# Walking a Nanobody Across the Surface of a Metallophosphoesterase

## The target and the starting design

The target is a metallophosphoesterase from *Paenibacillus*, possibly a single domain of the full protein. Enzymes of this family use metal ions to cleave phosphoester bonds.

Target sequence: MKRTIMISDIHGCIDQLNQMLHCIKFNSIDDQLILLGDYVDRGPNSKAVVDKVIELVSMHNAIALRGNHDQRLVDLINNDSALIRSKFIEHGGIQTLQSYCDINNMNNEISDEILNQAKDTIKTFLVIT

The binder is a nanobody, a single antibody domain that recognizes its target mainly through three loops, CDR1 to CDR3. Residues are numbered straight along each chain.

Starting nanobody: QVQLVESGGGLAKPGGSLRLSCVATGTSSSLAPGGWYRQAPGKDRELVAEITYGGTAKYADSVKGRFTISRDDAKNAVYLQMSDLKSEDTAVYYCNINLFIPNPFYLKSRAYWGQGTRVTVSS

In silico complex, binder last:
């Protein structure tokens, strides 16, 4: 290994993640990649970022840590409450649900129907946890 | 301890078929990517096929259209269906399975290798 590369706070920005890896000429043979968490929320495609993180861990020897935004998603799926929904929305979680679920307009609300769809759809995210 | 159980090799005629199987036992960990490599006598080991966690397959040019890789996540298994076998497919085939390491703080994977399965294609 020649370099240790740490990346944080990707927040659903898959294009920027891919561009960064390209620009630094990431090489999984020579580089150790450590992903510091906060993969989801705010940005346009949290699902694609999570899928990429799993690929980097499984194919390219990366290590992925969990951040607070990632933990809030785990908490929503496993232990829903009004407080958990409120904090999840406050920190940009609507965009995460939109990336996983076929939901066109949520109006900053999480219905029981949406949450049930999320529980069925976001099982691959739980690998990170 | 994690153990890989390989099966399905042996002797085949040209044009024949074999199905290789590789099952990871001794773990509750989830299957990450898996694959098959082969090594003929006097040659370097080469990738034959791999399949990602998401199910996307990639093949060596020499086997495209003849070999199919698949996975069974419930069994932590990876399979290689080999069809239209040729003499140049003769090699020892090695299974590679990656498993996610159970850890509440971070995600990492670990690679495991099978002992090798001989495939001989001769008339």
């Amino acid at each position: 290994m020649k370099r240790t590369i740490m990346i944080s706070d990707i927040h659903g920005c898959i294009d920027q993640l891919n561009q960064m890896l390209h620009c630094i000429k990431f090489n999984s043979i020579d580089d150790q990649l450590i992903l510091l968490g906060d993969y989801v929320d705010r940005g346009p495609n949290s699902k694609a970022v999570v899928d990429k993180v799993i690929e980097l861990v499984s194919m390219h020897n990366a290590i992925a840590l969990r951040g607070n935004h990632d933990q809030r998603l785990v908490d929503l799926i496993n232990n829903d409450s009004a407080l958990i929904r409120s904090k999840f929305i406050e920190h940009g979680g609507i965009q995460t649900l939109q990336s996983y679920c076929d939901i066109n307009n949520m109006n900053n609300e999480i219905s029981d129907e949406i949450l049930n769809q999320a529980k069925d759809t976001i099982k691959t995210f739980l690998v990170i946890t | 301890q994690v153990q890989l159980v390989e099966s399905g090799g042996g002797l085949a005629k040209p044009g024949g078929s074999l199905r290789l199987s590789c099952v990871a036992t001794g773990t509750s960990s989830s299957l990450a990517p898996g694959g098959w490599y082969r090594q003929a006598p006097g040659k370097d080991r080469e990738l034959v096929a791999e399949i990602t966690y998401g199910g996307t397959a990639k093949y060596a040019d020499s086997v495209k259209g003849r070999f199919t890789i698949s996975r069974d996540d419930a069994k932590n298994a990876v399979y290689l269906q080999m069809s239209d076998l040729k003499s140049e497919d003769t090699a020892v085939y090695y299974c590679n399975i990656n498993l996610f390491i159970p850890n509440p703080f971070y995600l990492k994977s670990r690679a495991y290798w099978g002992q090798g399965t001989r495939v001989t294609v001769s008339s």

In its modelled pose, the starting design sat on a largely greasy patch of the target: a helix carrying I54, V57, S58 and M59, a strand carrying I63, A64 and L65, and nearby V127 and I128. From CDR1, binder P33 lay against S58 and M59; from CDR2, Y53 covered I54. CDR3 did most of the work. F100 and L107 nestled among V57 and V127, with L107 also reaching I128, while Y106 covered I63 and L65 and K108 rested on I63. The backbone of L107 hydrogen-bonded to the backbone of A64, and the S109 side chain hydrogen-bonded to the backbone of V57.

The structures are predicted, and so is every change in binding, estimated by a computational model that scores those interfaces; nothing was measured, and whether any design binds is unknown. Each trial altered the running best, which was replaced only when a variant was predicted to bind better.

## Trial 1: Y53S/Y106R

Y53S/Y106R was predicted to leave the binder's hold on the target far looser than in the running best, here the starting design, which therefore stayed in place. Y53 had covered I54, and Y106 had covered I63 and L65. The model could not place the variant reliably, so it offered no new contacts to read. A likely factor is that arginine brought a charge to a greasy strand, though the pair was not separated.

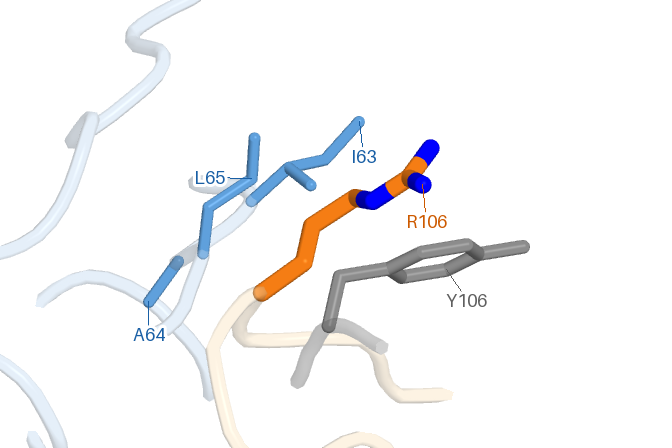
Y106R beside target residues I63, A64 and L65, with the old side chain in gray, the new one in orange and the target in blue; the variant is laid onto the earlier pose. These views use one predicted model apiece and draw its polar contacts as dashes; the discussion ignores those that don't recur across predictions.

## Trial 2: N98R/F105Y

Engineered into the running best, the N98R/F105Y mutations were predicted to tighten binding to the target, and the variant became the running best. In CDR3, N98 had only grazed S58; R98 hydrogen-bonded to N61. Y105 stayed at the edge of the contact, brushing A64, L65 and R66 much as F105 had brushed the last two. Arginine's longer, polar side chain probably suited the polar N61, but the two changes were not tested apart.

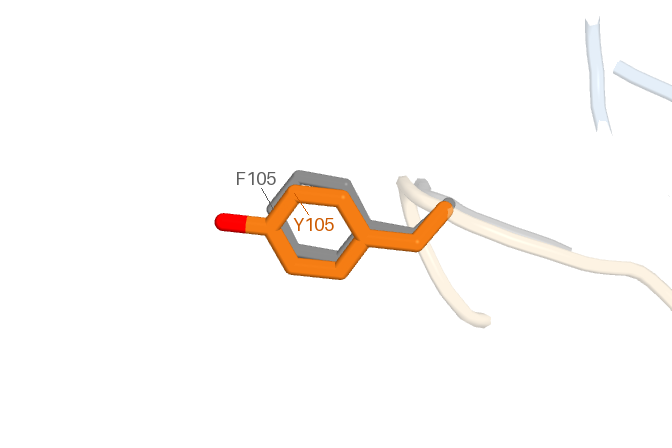
F105Y in CDR3, with no target residue close enough to be drawn.

## Trial 3: R98Y/Y106R

R98Y/Y106R was predicted to make binding far weaker, so the running best was kept. It had R98 bonded to N61 and Y106 against I63 and L65. With both replaced, no dependable pose emerged. The charge at 106 again seems a poor match for I63 and L65, although the loss of R98 may have contributed.

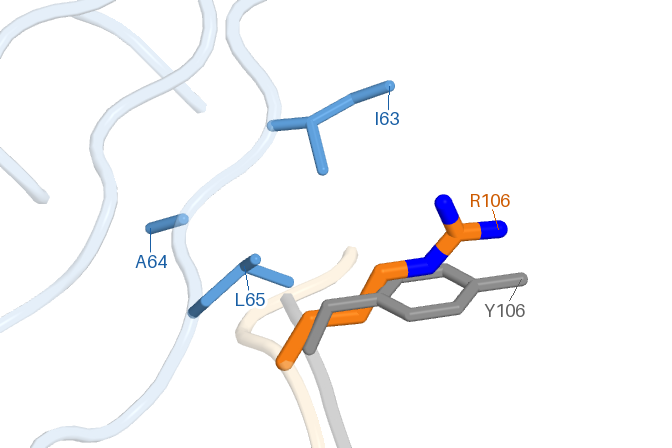
Y106R beside target residues I63, A64 and L65.

## Trial 4: E50Y/T52V

E50Y/T52V was predicted to leave the binder's grip looser than in the running best, and it was not carried forward. Both positions are in CDR2, facing M59. E50 had merely grazed that methionine, whereas Y50 lay firmly on it; T52 and V52 both rested there. Contact with M59 grew, yet predicted binding fell, and the listed contacts do not explain why.

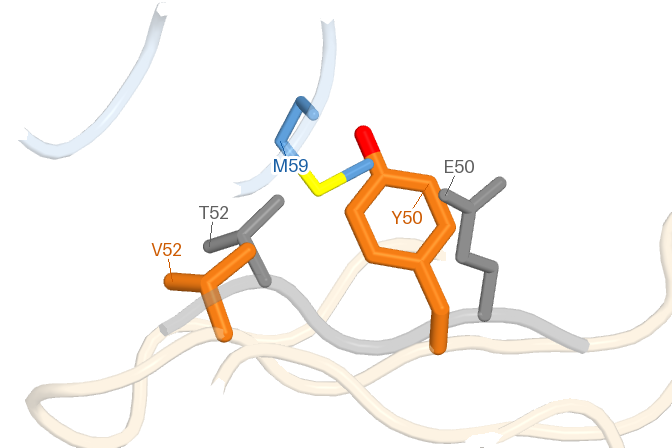
E50Y and T52V beside target residue M59.

## Trial 5: F100V/L107K

Engineered into the running best, the F100V/L107K mutations were predicted to loosen binding to the target by a wide margin, so they were dropped. F100 had been surrounded by I54, V57, S58 and V127, and L107 by V57, V127 and I128. The variant gave no trustworthy pose. The smaller valine and the charged lysine both look ill suited to this greasy area, but their effects cannot be divided.

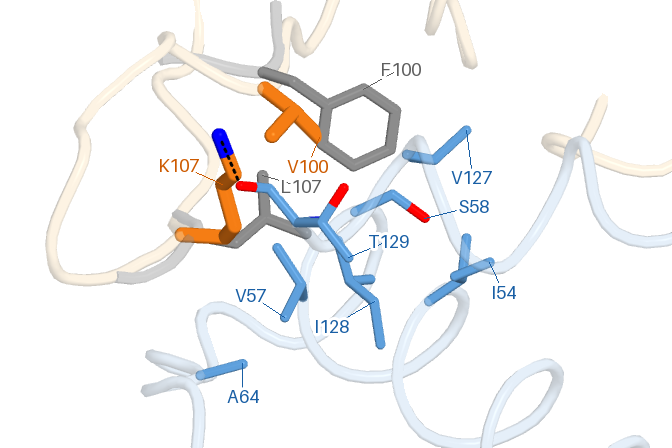
F100V and L107K beside target residues I54, V57, S58, A64, V127, I128 and T129.

## Trial 6: F100Y/Y106I

F100Y/Y106I was predicted to make binding far weaker, and the running best stood. Tyrosine added a hydroxyl where F100 had met mostly greasy residues, while isoleucine removed the ring that had covered I63 and L65. The model could not settle on a pose. Either change might matter: the first added polarity, the second took away aromatic surface.

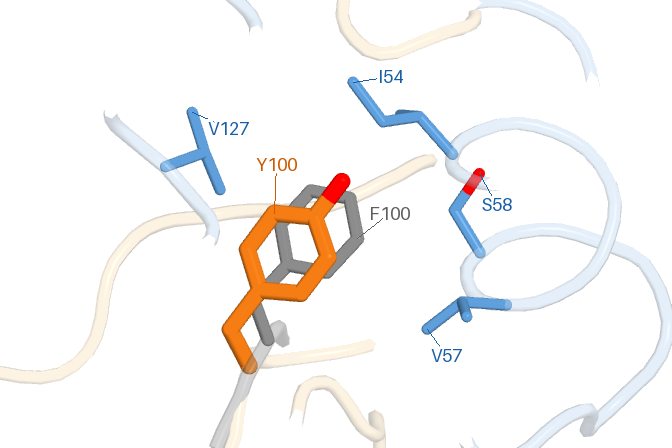
F100Y beside target residues I54, V57, S58 and V127.

## Trial 7: R98Y/L107N

With R98Y/L107N, the binder's hold on the target was predicted to be far looser than in the running best, which was retained. The mutations replaced the arginine bonded to N61 and the leucine packed against V57, V127 and I128. Again, the pose was too uncertain to interpret. Asparagine is shorter and more polar than leucine, so it probably covered less greasy surface, but R98Y was changed alongside it.

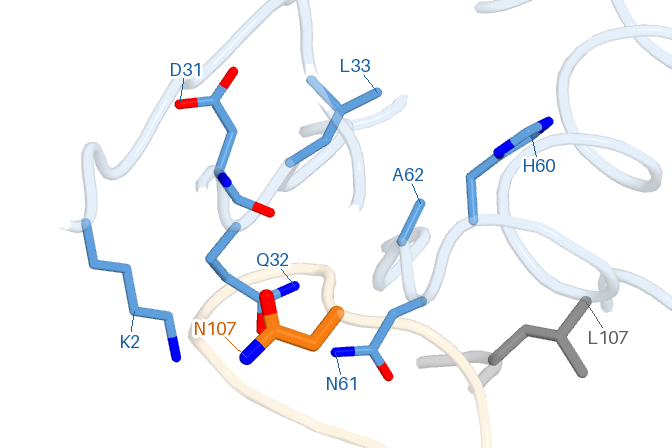
L107N laid onto the earlier pose, beside target residues K2, D31, Q32, L33, H60, N61 and A62.

## Trial 8: P33D/K108H

Engineered into the running best, the P33D/K108H mutations were predicted to loosen binding to the target, and they were not kept. In CDR1, P33 had rested on S58 and M59, while D33 only skimmed them. In CDR3, K108 had brushed V57, A62 and I63, while H108 settled more firmly on I63. A negative charge is a plausible mismatch for M59, and the firmer histidine contact did not make up the difference.

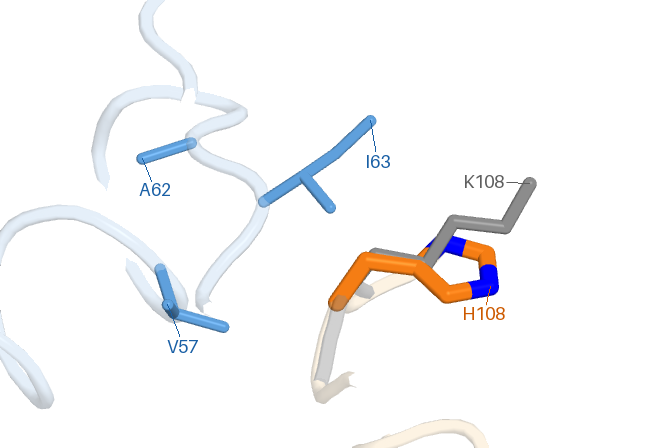
K108H beside target residues V57, A62 and I63.

## Trial 9: Y106S/L107R

Y106S/L107R was predicted to make binding far weaker, leaving the running best unchanged. Y106 had covered I63 and L65; its neighbor L107 had filled the space by V57, V127 and I128. No reliable pose came back. Serine is too small to replace tyrosine's ring, and arginine places a charge among greasy residues, so both may have contributed.

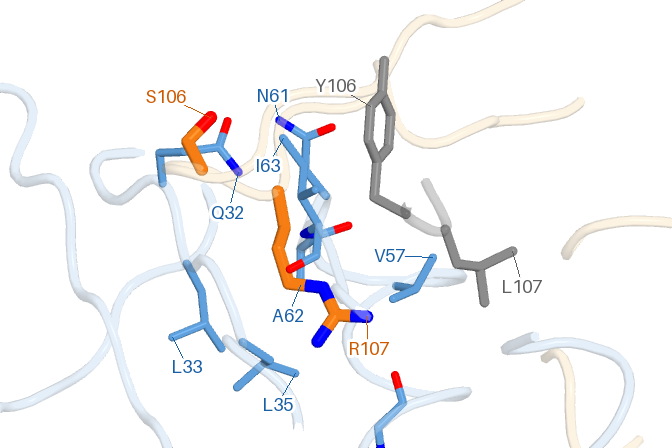
Y106S and L107R laid onto the earlier pose, beside target residues Q32, L33, L35, V53, V57, N61, A62 and I63.

## Trial 10: S28T/P33Y

S28T/P33Y was predicted to leave the binder's hold on the target tighter than in the running best, and it took over that role. Residue 28 had no steady contact with the target before or after. At 33, proline had touched S58 and M59; tyrosine concentrated on M59. The larger aromatic surface probably suited the methionine, although S28T was never tested alone.

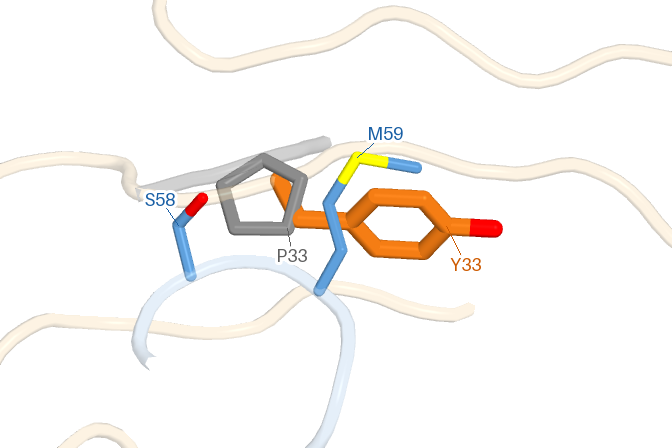
P33Y beside target residues S58 and M59.

## Trial 11: A32G/Y33P

Engineered into the running best, the A32G/Y33P mutations were predicted to loosen binding to the target, so they were set aside. A32 had packed against S58, a contact G32 lost. P33 returned to S58 and M59, and the backbone of Y105 gained a hydrogen bond with the backbone of R66. Losing the aromatic ring at 33 may have outweighed that gain, with the missing alanine side chain a second candidate.

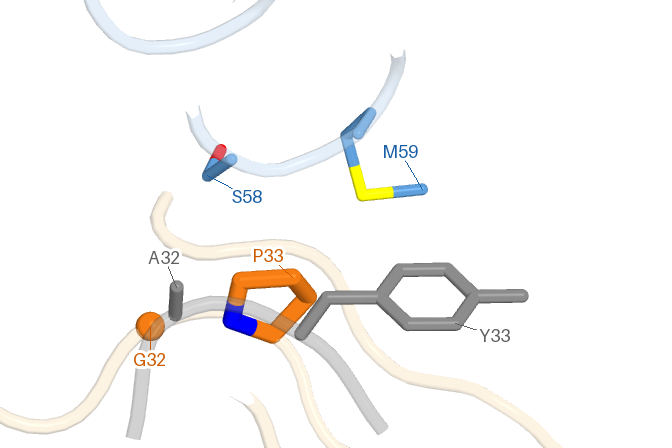
A32G and Y33P beside target residues S58 and M59.

## Trial 12: E50D/Y53F

E50D/Y53F was predicted to make binding no different, and the running best was kept. D50 skimmed M59 just as E50 had, with the same charge. F53 stayed on I54 and also reached V127. Since phenylalanine keeps the ring, the hydroxyl of Y53 appears dispensable.

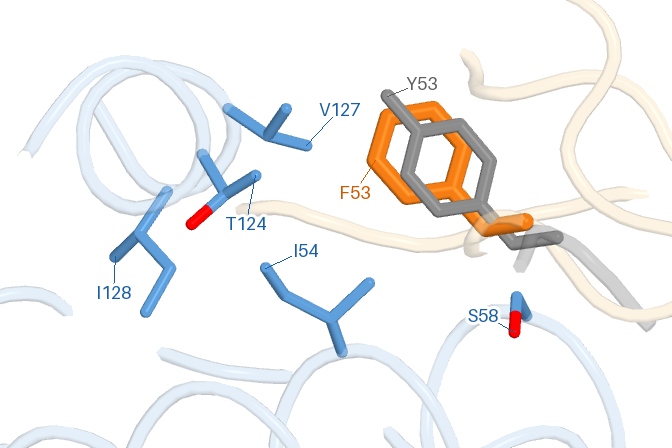
Y53F beside target residues I54, S58, T124, V127 and I128.

## Trial 13: Y33E/Y53E

Y33E/Y53E was predicted to leave the binder's hold far looser than in the running best, and it was rejected. E33 merely skimmed S58 and M59, where Y33 had lain firmly on M59. E53 still packed on I54. Two negative charges facing greasy side chains are a reasonable explanation, but the trial does not show which did more harm.

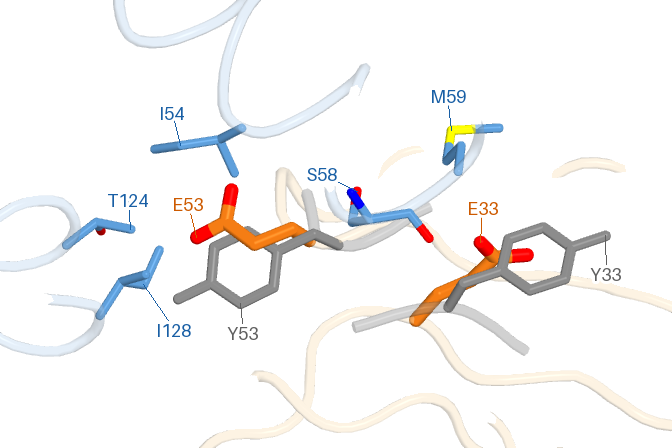
Y33E and Y53E beside target residues I54, S58, M59, T124 and I128.

## Trial 14: Y53L/L107Q

Engineered into the running best, the Y53L/L107Q mutations were predicted to preserve binding to the target, so nothing was carried forward. L53 just grazed I54 and S58. Q107 gave up the packing of L107 on V57 and I128 but kept the backbone hydrogen bond with A64. Contacts shrank while predicted binding held, and the remaining ones do not fully account for that.

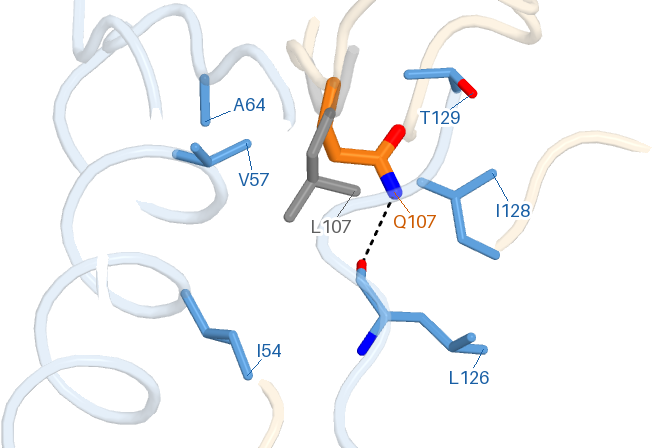
L107Q beside target residues I54, V57, A64, L126, I128 and T129.

## Trial 15: Y33L/Y53M

Y33L/Y53M was predicted to make binding weaker, and the running best remained. L33 only grazed S58 and M59, and M53 only grazed I54 and V127. The backbone bond between Y105 and R66 appeared again, without rescuing the prediction. Leucine's lack of an aromatic ring against M59 is one possible reason, though M53 had changed too.

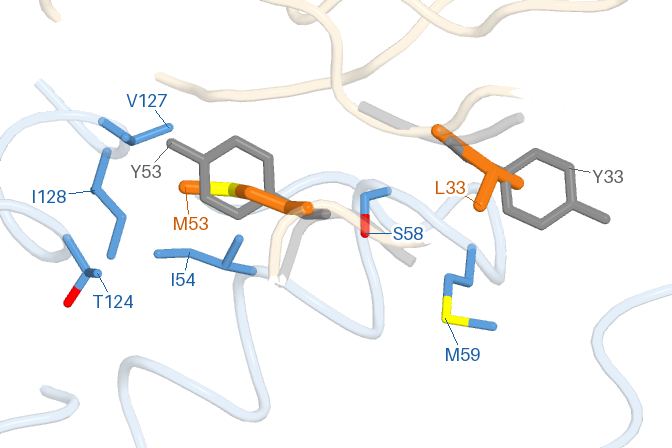
Y33L and Y53M beside target residues I54, S58, M59, T124, V127 and I128.

## Trial 16: R98Q/P104Y

R98Q/P104Y was predicted to leave the binder's hold on the target looser than in the running best, and it was discarded. R98 had packed on N61 and hydrogen-bonded to it; Q98 lost both contacts and just touched S58. Y104 brushed R66, as P104 had, and also T129. Glutamine is shorter and uncharged, which may explain the lost bond, but P104Y could have played a part.

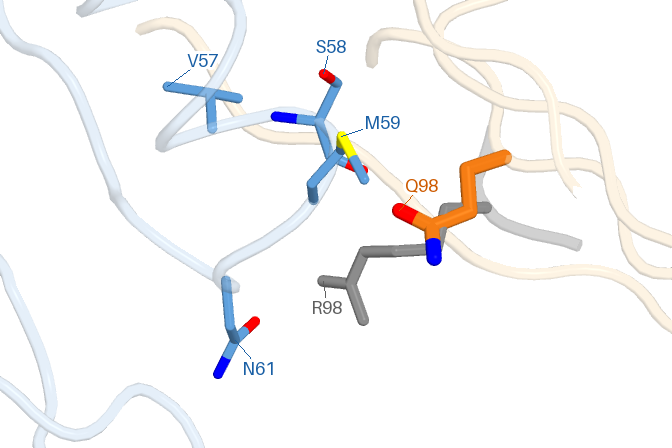
R98Q beside target residues V57, S58, M59 and N61.

## Trial 17: P102A/S109A

Engineered into the running best, the P102A/S109A mutations were predicted to tighten binding to the target, and the variant became the running best. A102 grazed I128, which P102 had not steadily touched. A109 exchanged the serine's hydrogen bond to the backbone of V57 for packing on V57. Elsewhere, the backbones of P104 and Y105 gained hydrogen bonds with R66, while R98 lost its bond to N61 and Y106 its contact with I63. Small, nonpolar alanine probably suits V57, but the gain belongs to the pair.

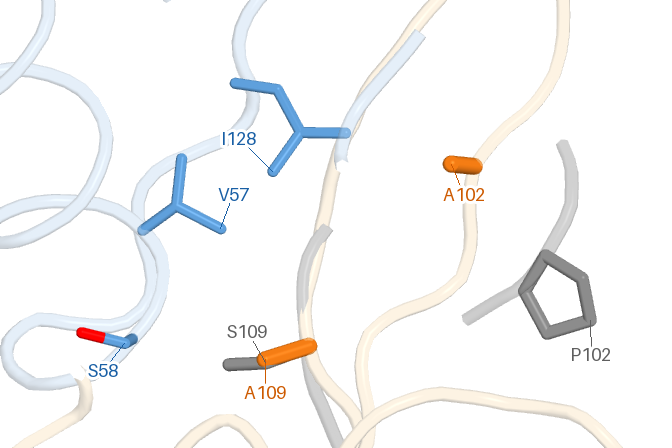
P102A and S109A beside target residues V57, S58 and I128.

## The final design

The overall best was the variant from trial 17, predicted to bind far better than the starting design, with a confidently modelled interface. It carries S28T, P33Y, N98R, P102A, F105Y and S109A. Its R98 side chain now hydrogen-bonds to the backbone of S58 and M59.

Final nanobody: QVQLVESGGGLAKPGGSLRLSCVATGTTSSLAYGGWYRQAPGKDRELVAEITYGGTAKYADSVKGRFTISRDDAKNAVYLQMSDLKSEDTAVYYCNIRLFIANPYYLKARAYWGQGTRVTVSS

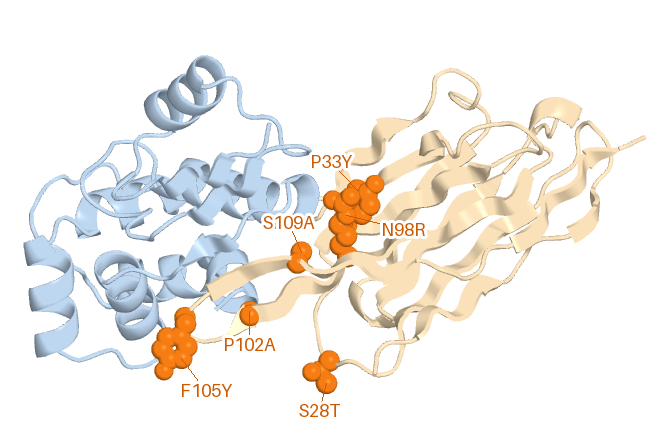
The whole final complex, with the target in pale blue, the binder in pale orange and the side chains that differ from the start as orange spheres.

## What this target wants from a binder

The predictions favor a binder that covers the greasy helix and strand with well-fitted, mostly uncharged side chains. In CDR3, F100 and Y106 look least replaceable: every change tried at either came with a large predicted loss, though always alongside another mutation. They favor phenylalanine at 100, near V57 and S58, and tyrosine at 106, against L65. At 107, leucine is the safe choice; lysine, arginine and asparagine all appeared in failed pairs, while glutamine was tolerated in one.

At 33, the predictions favor tyrosine against M59 over proline, leucine or an acid. Position 53, over I54, is more forgiving: phenylalanine was tolerated, as was leucine, each in a pair, but glutamate is best avoided. At 98, arginine is favored for its hydrogen bonds with the target, and at 109 a small alanine beside V57 looks suitable.

Two cautions remain. More contact did not always mean better predicted binding, as E50Y/T52V showed, and the backbone bond between Y105 and R66 also appeared in weaker variants. And because mutations came in pairs, each lesson about a single position is an inference that testing the changes one at a time could sharpen.